# Designing a minibinder for a Pieridae Kunitz domain protein

The target is a BPTI/Kunitz inhibitor domain-containing protein from Pieridae.

Target sequence: MLKTGIIFFCIASYVSSSVNKTKEIEDKELMNVDSNMACKMQPNGYDCSGKGKFTPVFYYDILLEDCKTTYIGQCPYQFNTYDNLRTCYEACRDCTRKEIKGNISPKVYCRLQPDFGRCNSYHPMWFFDLSTRSCKGFSYSGCGGNVNRFDTHQDCVAACSELI

Starting binder sequence: MSEEEFFVLTLEDVEEVAKELNTEIDIFIPRNQQVNLKSYREITEEELRKALSKYGEVKVKRLVEDQWYVRVVKGKKQAHIYVDIIR

Backbone model:
């Protein structure tokens, strides 16, 4: 008496991957970023998964005052990232260059896009670049801008060290 | 009216430099003469000097392991070029 068996699917090959903790810290302040602030933030292009997987997105560039493309990594928090050009414009076209001041923590202000300001001078300064988790140089115009701006590389690293 | 004395680099100049260096233009702010370029390869100081010397006196500094800062000086005017090396 031969048993005709269809081997039922016995592969438990789906792996519920334990969430590998990324370098992005879960934080209530980040969860409460409003849409105006979000438009002023850097998309996160860091390779958080370590797998070299990047997704093309649109984002609002505060210096161009226009939307453009970049690639983002697989990171828990993404701001200023949109699937298409229309959605980017709808979210950000009324984004003002209001000064960002006061009581935001480094978790937020180190994620801001560097803002060269609107004056005609140039001052070599430093900003935190989220996609490389490192401080980079840029030229500041002398007026306006935001607090992601530091006089020295050392000051930038110290202020934004928890994101490195 | 002659406008060549207002700027070190025009948009056309920046496009030519970016092409010669095989880089992407991230941003060019003509009024501030700030250029940000992205390179997916290492770039040498010699390549930077070759690409930029026709525009003025070139001063090159490696700010960090993945960024060059180049200043091009023409009389009292300057342009500021940041070249990010993307690895």
């Amino acid at each position: 008496m031969l048993k005709t068996g269809i081997i039922f699917f016995c592969i438990a090959s789906y792996v519920s991957s334990s969430v590998n903790k990324t370098k992005e810290i879960e934080d209530k302040e980040l969860m409460n970023v409003d849409s105006n602030m979000a438009c002023k933030m850097q998309p996160n292009g860091y390779d958080c998964s370590g797998k070299g997987k990047f997704t093309p997105v649109f984002y609002y560039d505060i210096l161009l005052e226009d939307c453009k493309t970049t690639y983002i990594g697989q990171c828990p928090y993404q701001f200023n990232t949109y699937d298409n050009l229309r959605t980017c414009y709808e979210a950000c076209r009324d984004c003002t260059r209001k000064e960002i001041k006061g009581n935001i923590s480094p978790k937020v202000y180190c994620r801001l896009q560097p803002d060269f300001g609107r004056c005609n001078s140039y001052h070599p300064m430093w900003f935190f670049d989220l996609s490389t988790r490192s401080c980079k140089g840029f030229s500041y115009s002398g007026c306006g801008g935001n607090v992601n701006r530091f006089d020295t590389h050392q000051d930038c690293v110290a202020a934004c060290s928890e994101l490195i | 009216m002659s406008e060549e004395e207002f700027f070190v680099l025009t948009l056309e100049d920046v496009e030519e430099v970016a092409k010669e260096l095989n880089t992407e233009i991230d941003i060019f702010i003509p009024r501030n003469q700030q250029v940000n370029l992205k390179s997916y390869r290492e770039i040498t100081e010699e390549e930077l000097r070759k690409a930029l010397s026709k525009y003025g006196e070139v001063k090159v500094k490696r700010l960090v392991e993945d960024q060059w800062y180049v200043r091009v000086v023409k009389g009292k005017k300057q342009a500021h070029i940041y070249v990010d090396i993307i690895r």

Nothing here was measured: all structures and effects on binding are computed predictions.

## Design 1

Problem: What do the binder mutations N32W, in a loop, and V64F, on strand 3, do?

Solution: The calculation strongly disfavors them. N32 had hydrogen-bonded to the backbone of target C119, and V64 had rested against target W126. The variant cannot be placed reliably, perhaps because one or both rings are too bulky. The start remains the running best.

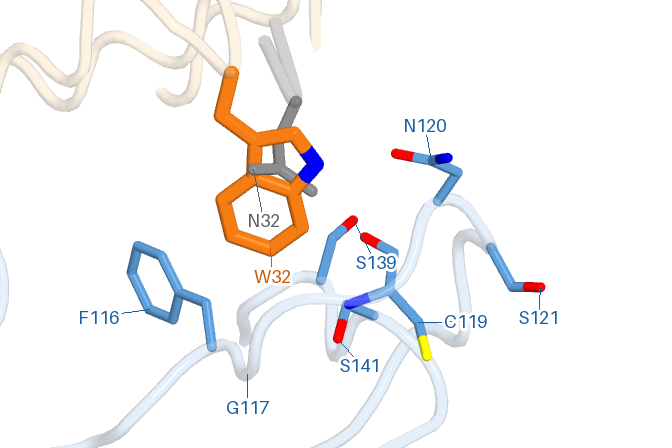
N32W near target F116, G117, C119 and N120, with the old side chain gray, the new one orange and target residues blue. Only one of the repeated predictions is pictured each time, with dashes for its possible hydrogen bonds; a bond that most other predictions lack is treated as absent in the text.

## Design 2

Problem: How does the binder fare with I27V on strand 1, R31F in a loop and N36T on strand 2?

Solution: This is a predicted gain, and it becomes the running best. Where R31 only grazed target R118 and N120, F31 lies against N120. V27 keeps target L63 but gives up L64, and position 36 makes no lasting contact either way. The new ring may be responsible, though no mutation is isolated.

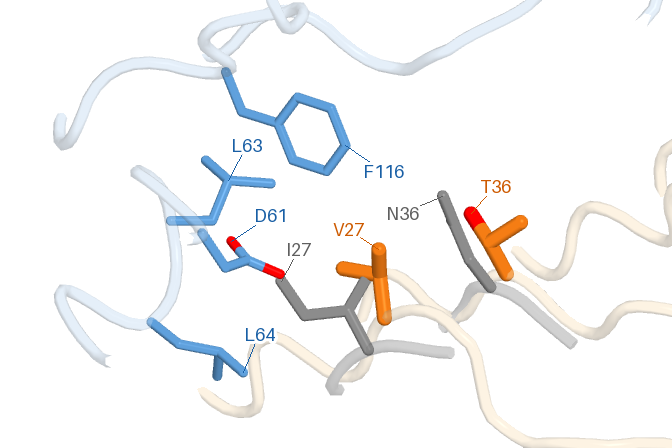
I27V and N36T, with target D61, L63, L64 and F116.

## Design 3

Problem: What follows from L11E on helix 1?

Solution: It is expected to help and joins the running best. Neither side chain steadily touches the target, so local contacts do not explain this. Elsewhere, binder V27, Y69 and H80 gain contacts with target L64, Y122 and S139, respectively, suggesting an indirect effect.

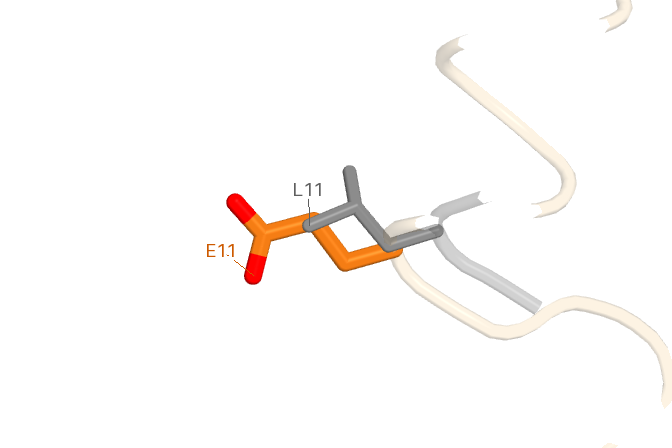
L11E, with no target residue near enough to draw.

## Design 4

Problem: What is the effect of Y82K on strand 5?

Solution: The predicted loss is large. Y82 had covered target G137, F138 and S139, hydrogen-bonding to the backbone of the last two and to the serine side chain. With lysine, no dependable binding arrangement emerges. A flexible, charged chain probably cannot replace a flat ring tipped with a hydroxyl.

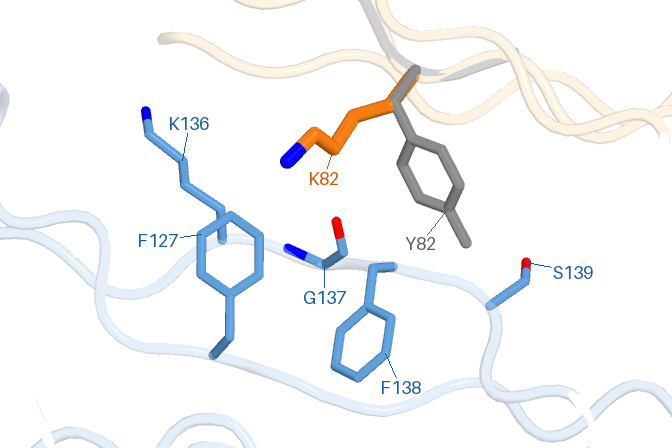
Y82K laid onto the earlier design's pose, near target K136, G137, F138 and S139.

## Design 5

Problem: What happens when D26M and F28V on strand 1 accompany Y82V?

Solution: They are expected to hurt badly, and the binder's placement becomes uncertain. Methionine cannot reproduce the salt bridge from D26 to target K68, and valine lacks the ring and hydroxyl of Y82. F28 had only brushed target L64, but the blame cannot be apportioned.

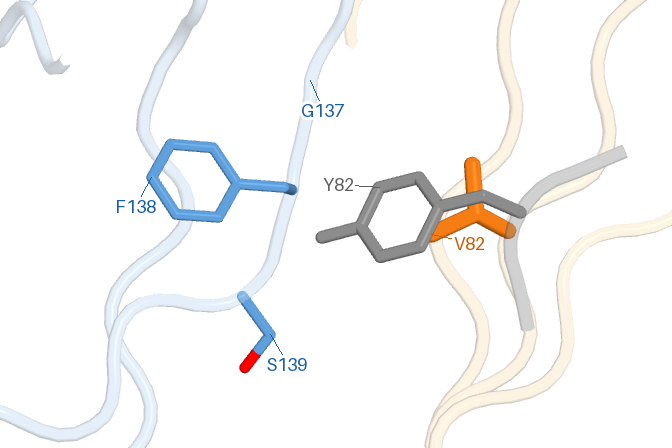
Y82V beside target G137, F138 and S139.

## Design 6

Problem: How do V27A and F31R compare with the running best?

Solution: The pair is disfavored. A27 leaves target L63 and L64 and only skims K68, suggesting that alanine is too short. In the running best, F31 leans on target R118, whereas R31 finds no stable partner. Binder N32 also loses its current hydrogen bond, to the backbone of target G117.

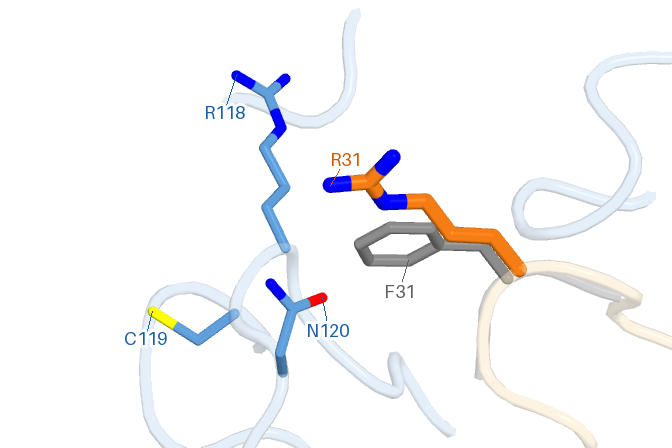
F31R beside target R118, C119 and N120.

## Design 7

Problem: What comes of V27P together with the loop mutations N32D and D66E?

Solution: A large predicted loss results. P27 scarcely reaches the target, D32 loses target F116 and G117, and E66 drops the salt bridge to target K136. The binder shifts, its D84 pairing with that lysine and its D26 losing a backbone hydrogen bond to target K68. Proline, lacking an amide hydrogen, may disrupt strand 1.

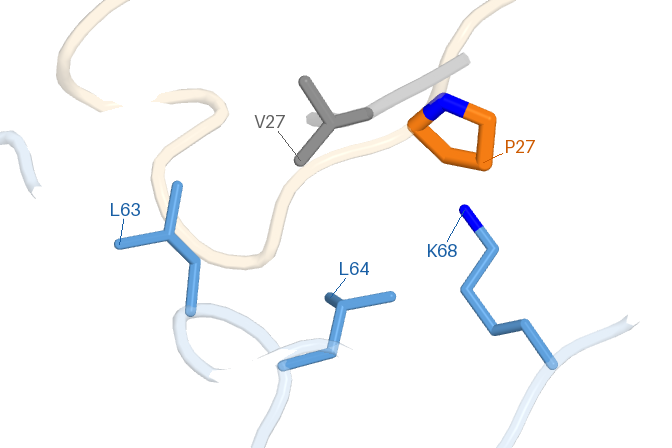
V27P near target L63, L64 and K68.

## Design 8

Problem: What if E11L, V27I and F31R restore three starting residues?

Solution: The calculation disfavors the reversal. I27 touches the same target leucines as valine, while R31 trades packing against target R118 for a hydrogen bond to its backbone. Binder N32 loses its bond to target G117, and binder Y69 leaves target Y122. The new bond apparently does not compensate for the combined changes.

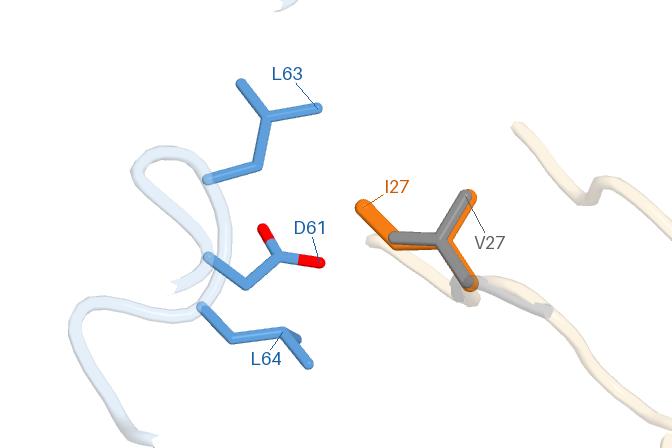
V27I near target D61, L63 and L64.

## Design 9

Problem: How do D26K and F28Y on strand 1 fare?

Solution: They are expected to hurt. K26 keeps the backbone hydrogen bond to target K68 but forms its salt bridge with target D129 instead. Y28 has no persistent contact, and binder V27, N32 and H80 lose links to target L64, G117 and S139, respectively. One salt bridge may not be interchangeable with another.

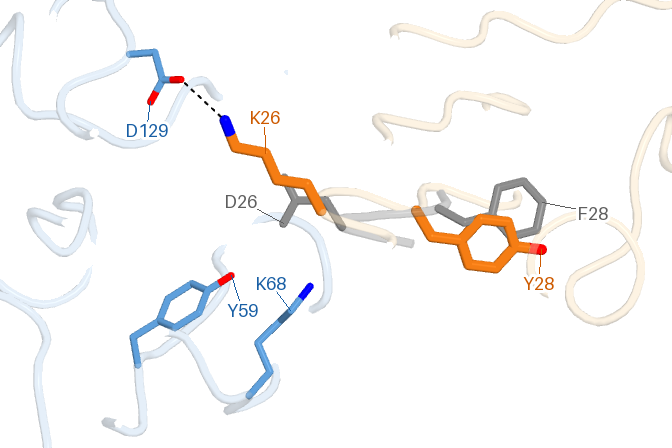
D26K and F28Y with target Y59, K68 and D129.

## Design 10

Problem: What does N32S do on its own?

Solution: It brings a predicted loss. Asparagine had touched target F116 and bonded to the G117 backbone, while serine merely grazes target C119. Nearby, binder F31 moves from target R118 to N120, and strand 1 loses some contact with the target leucines. Serine is polar too, but seems too short to anchor this loop.

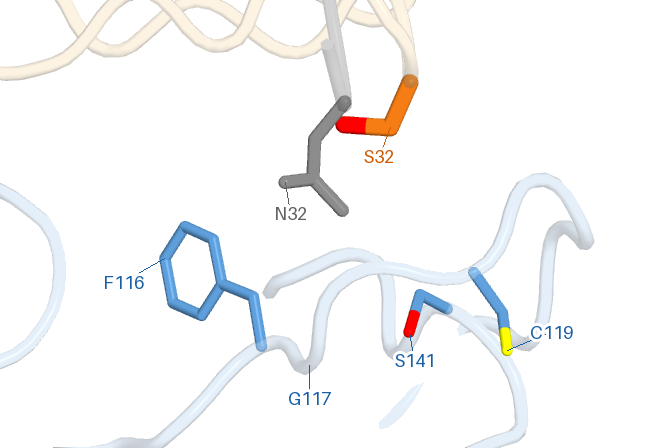
N32S among target F116, G117, C119 and S141.

## Design 11

Problem: What is the outcome of Q34M on strand 2?

Solution: It is strongly disfavored. Methionine still lies against target F116 and S139, but lacks glutamine's hydrogen bond to the S139 backbone. Binder V27 also separates from both target leucines. Since the side chains are similar in size, the amide probably matters most.

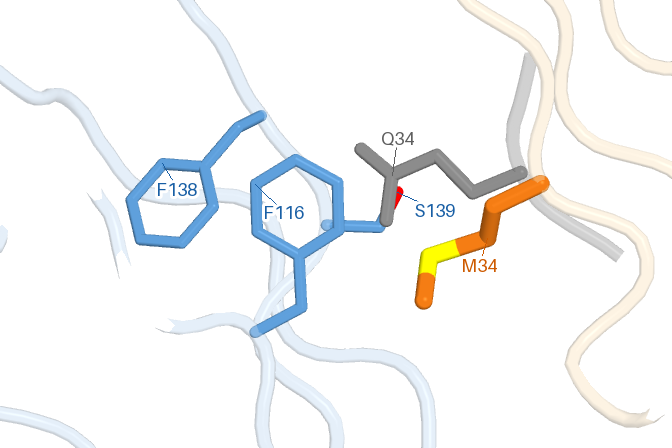
Q34M beside target F116, F138 and S139.

## Design 12

Problem: How does the binder respond to I29K on strand 1 and H80L on strand 5?

Solution: The result is a predicted loss. K29 keeps target L63 and bonds to its backbone, but abandons target F116. L80 retains target Y122 without reaching S139. Binder V27 and F31 also lose target L64 and R118, respectively. New contacts, including binder F6 and Q33 with target Y122, apparently fall short.

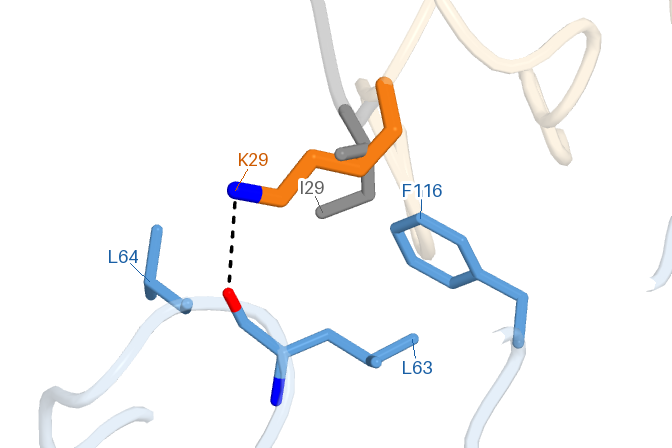
I29K near target L63, L64 and F116.

## Design 13

Problem: What do N22G, in a loop, and I29V do together?

Solution: The calculation favors them, and both enter the running best. V29 keeps target F116 while releasing target L63, and position 22 has no regular contact before or after. The contacts do not explain the gain. Glycine might ease a turn, but neither mutation is tested alone.

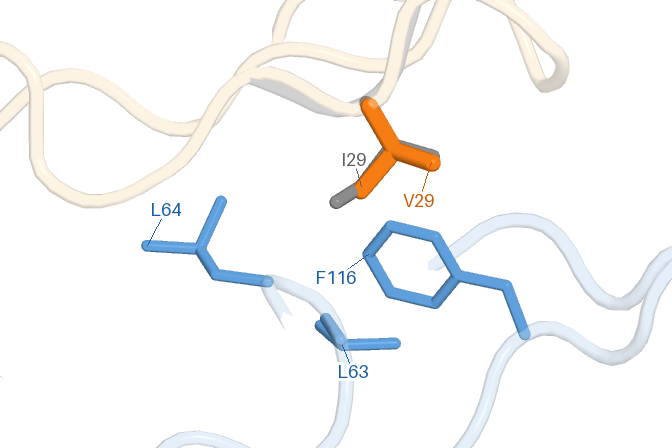
I29V near target L63, L64 and F116.

## Design 14

Problem: What follows from the loop mutation F31N?

Solution: It is expected to hurt greatly. The ring had rested on target R118, whereas asparagine only brushes R118 and N120. Binder V27 swaps the target leucines for F116, which binder N32 no longer touches. A broad aromatic face suits arginine and may steady the neighboring contacts.

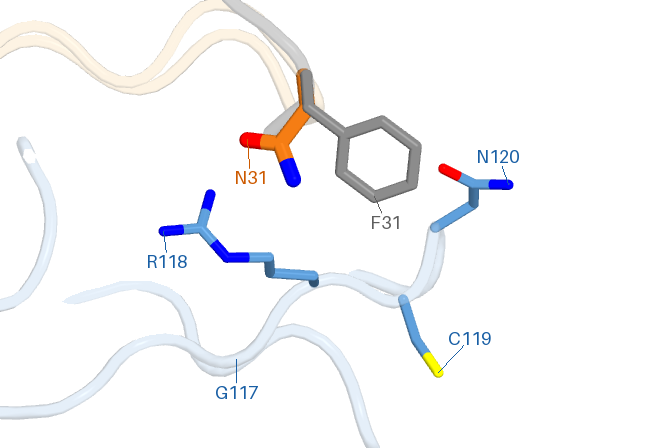
F31N beside target G117, R118, C119 and N120.

## Design 15

Problem: How does the combination of V29L, N32L and Y82H fare?

Solution: It is disfavored. L29 adds contact with target L63, but L32 exchanges target F116 and the G117 hydrogen bond for contact with R118. H82 still touches target F138 and S139, without tyrosine's hydrogen bonds. The missing bonds may contribute, as may binder D26 approaching the like-charged target D61.

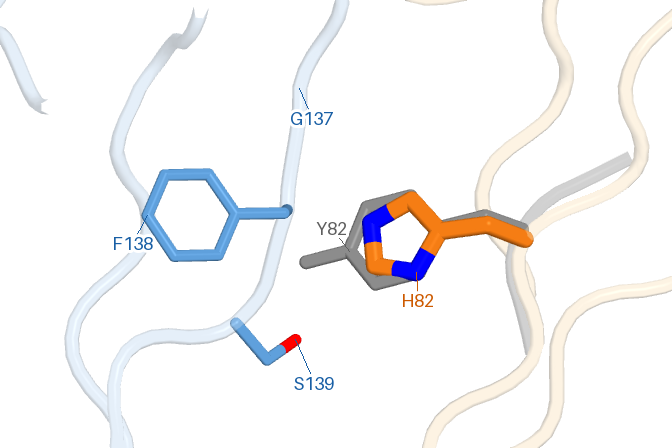
Y82H beside target G137, F138 and S139.

## Design 16

Problem: What happens with V29F, Q34A and H80L?

Solution: The predicted loss is large, and no trustworthy complex emerges. Binder V29 and Q34 had shared target F116, while H80 had met target Y122 and S139. Losing the glutamine amide is a plausible cause, as in design 11, though the other mutations could contribute.

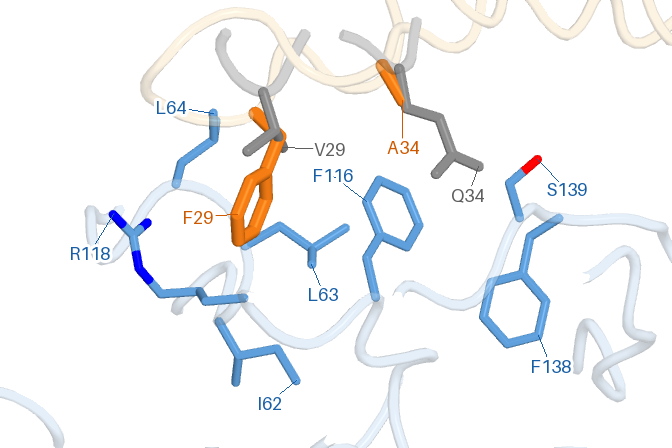
V29F and Q34A laid onto the earlier design's pose, near target L63, F116, F138 and S139.

## The resulting binder

Design 13 is the overall best, strongly favored over the start and with a confidently predicted interface. It carries L11E, N22G, I27V, I29V, R31F and N36T.

Final sequence: MSEEEFFVLTEEDVEEVAKELGTEIDVFVPFNQQVTLKSYREITEEELRKALSKYGEVKVKRLVEDQWYVRVVKGKKQAHIYVDIIR

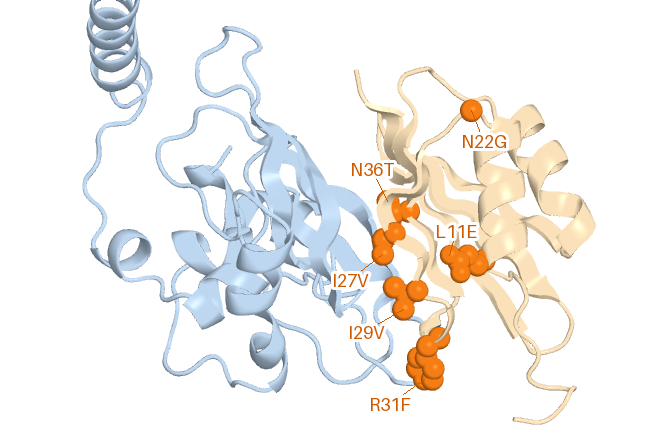
The final complex, with the target pale blue, the binder pale orange and side chains that differ from the start as orange spheres.

## What this target wants

The predictions favor side chains that both pack against the target and hydrogen-bond to its backbone: binder Y82 at target F138 and S139, Q34 at S139, and N32 at G117. They also favor an aromatic ring at binder position 31, against target R118. Single mutations support each of these choices.

With less direct evidence, they favor modest branched hydrophobic residues at binder positions 27 and 29, facing target L63, L64 and F116, and aspartates at 26 and 66, facing target K68 and K136. Binder V64 on target W126, Q67 at target K136 and G137, and H80 against target Y122 and S139 complete the modelled interface. Away from it, glutamate is favored over leucine at binder position 11.

The predictions argue against replacing the binder's tyrosine at 82, removing the amides at 32 and 34, or giving up the ring at 31. Alanine or proline at 27 and lysine at 26 or 29 also look best avoided, although each appears only alongside other mutations.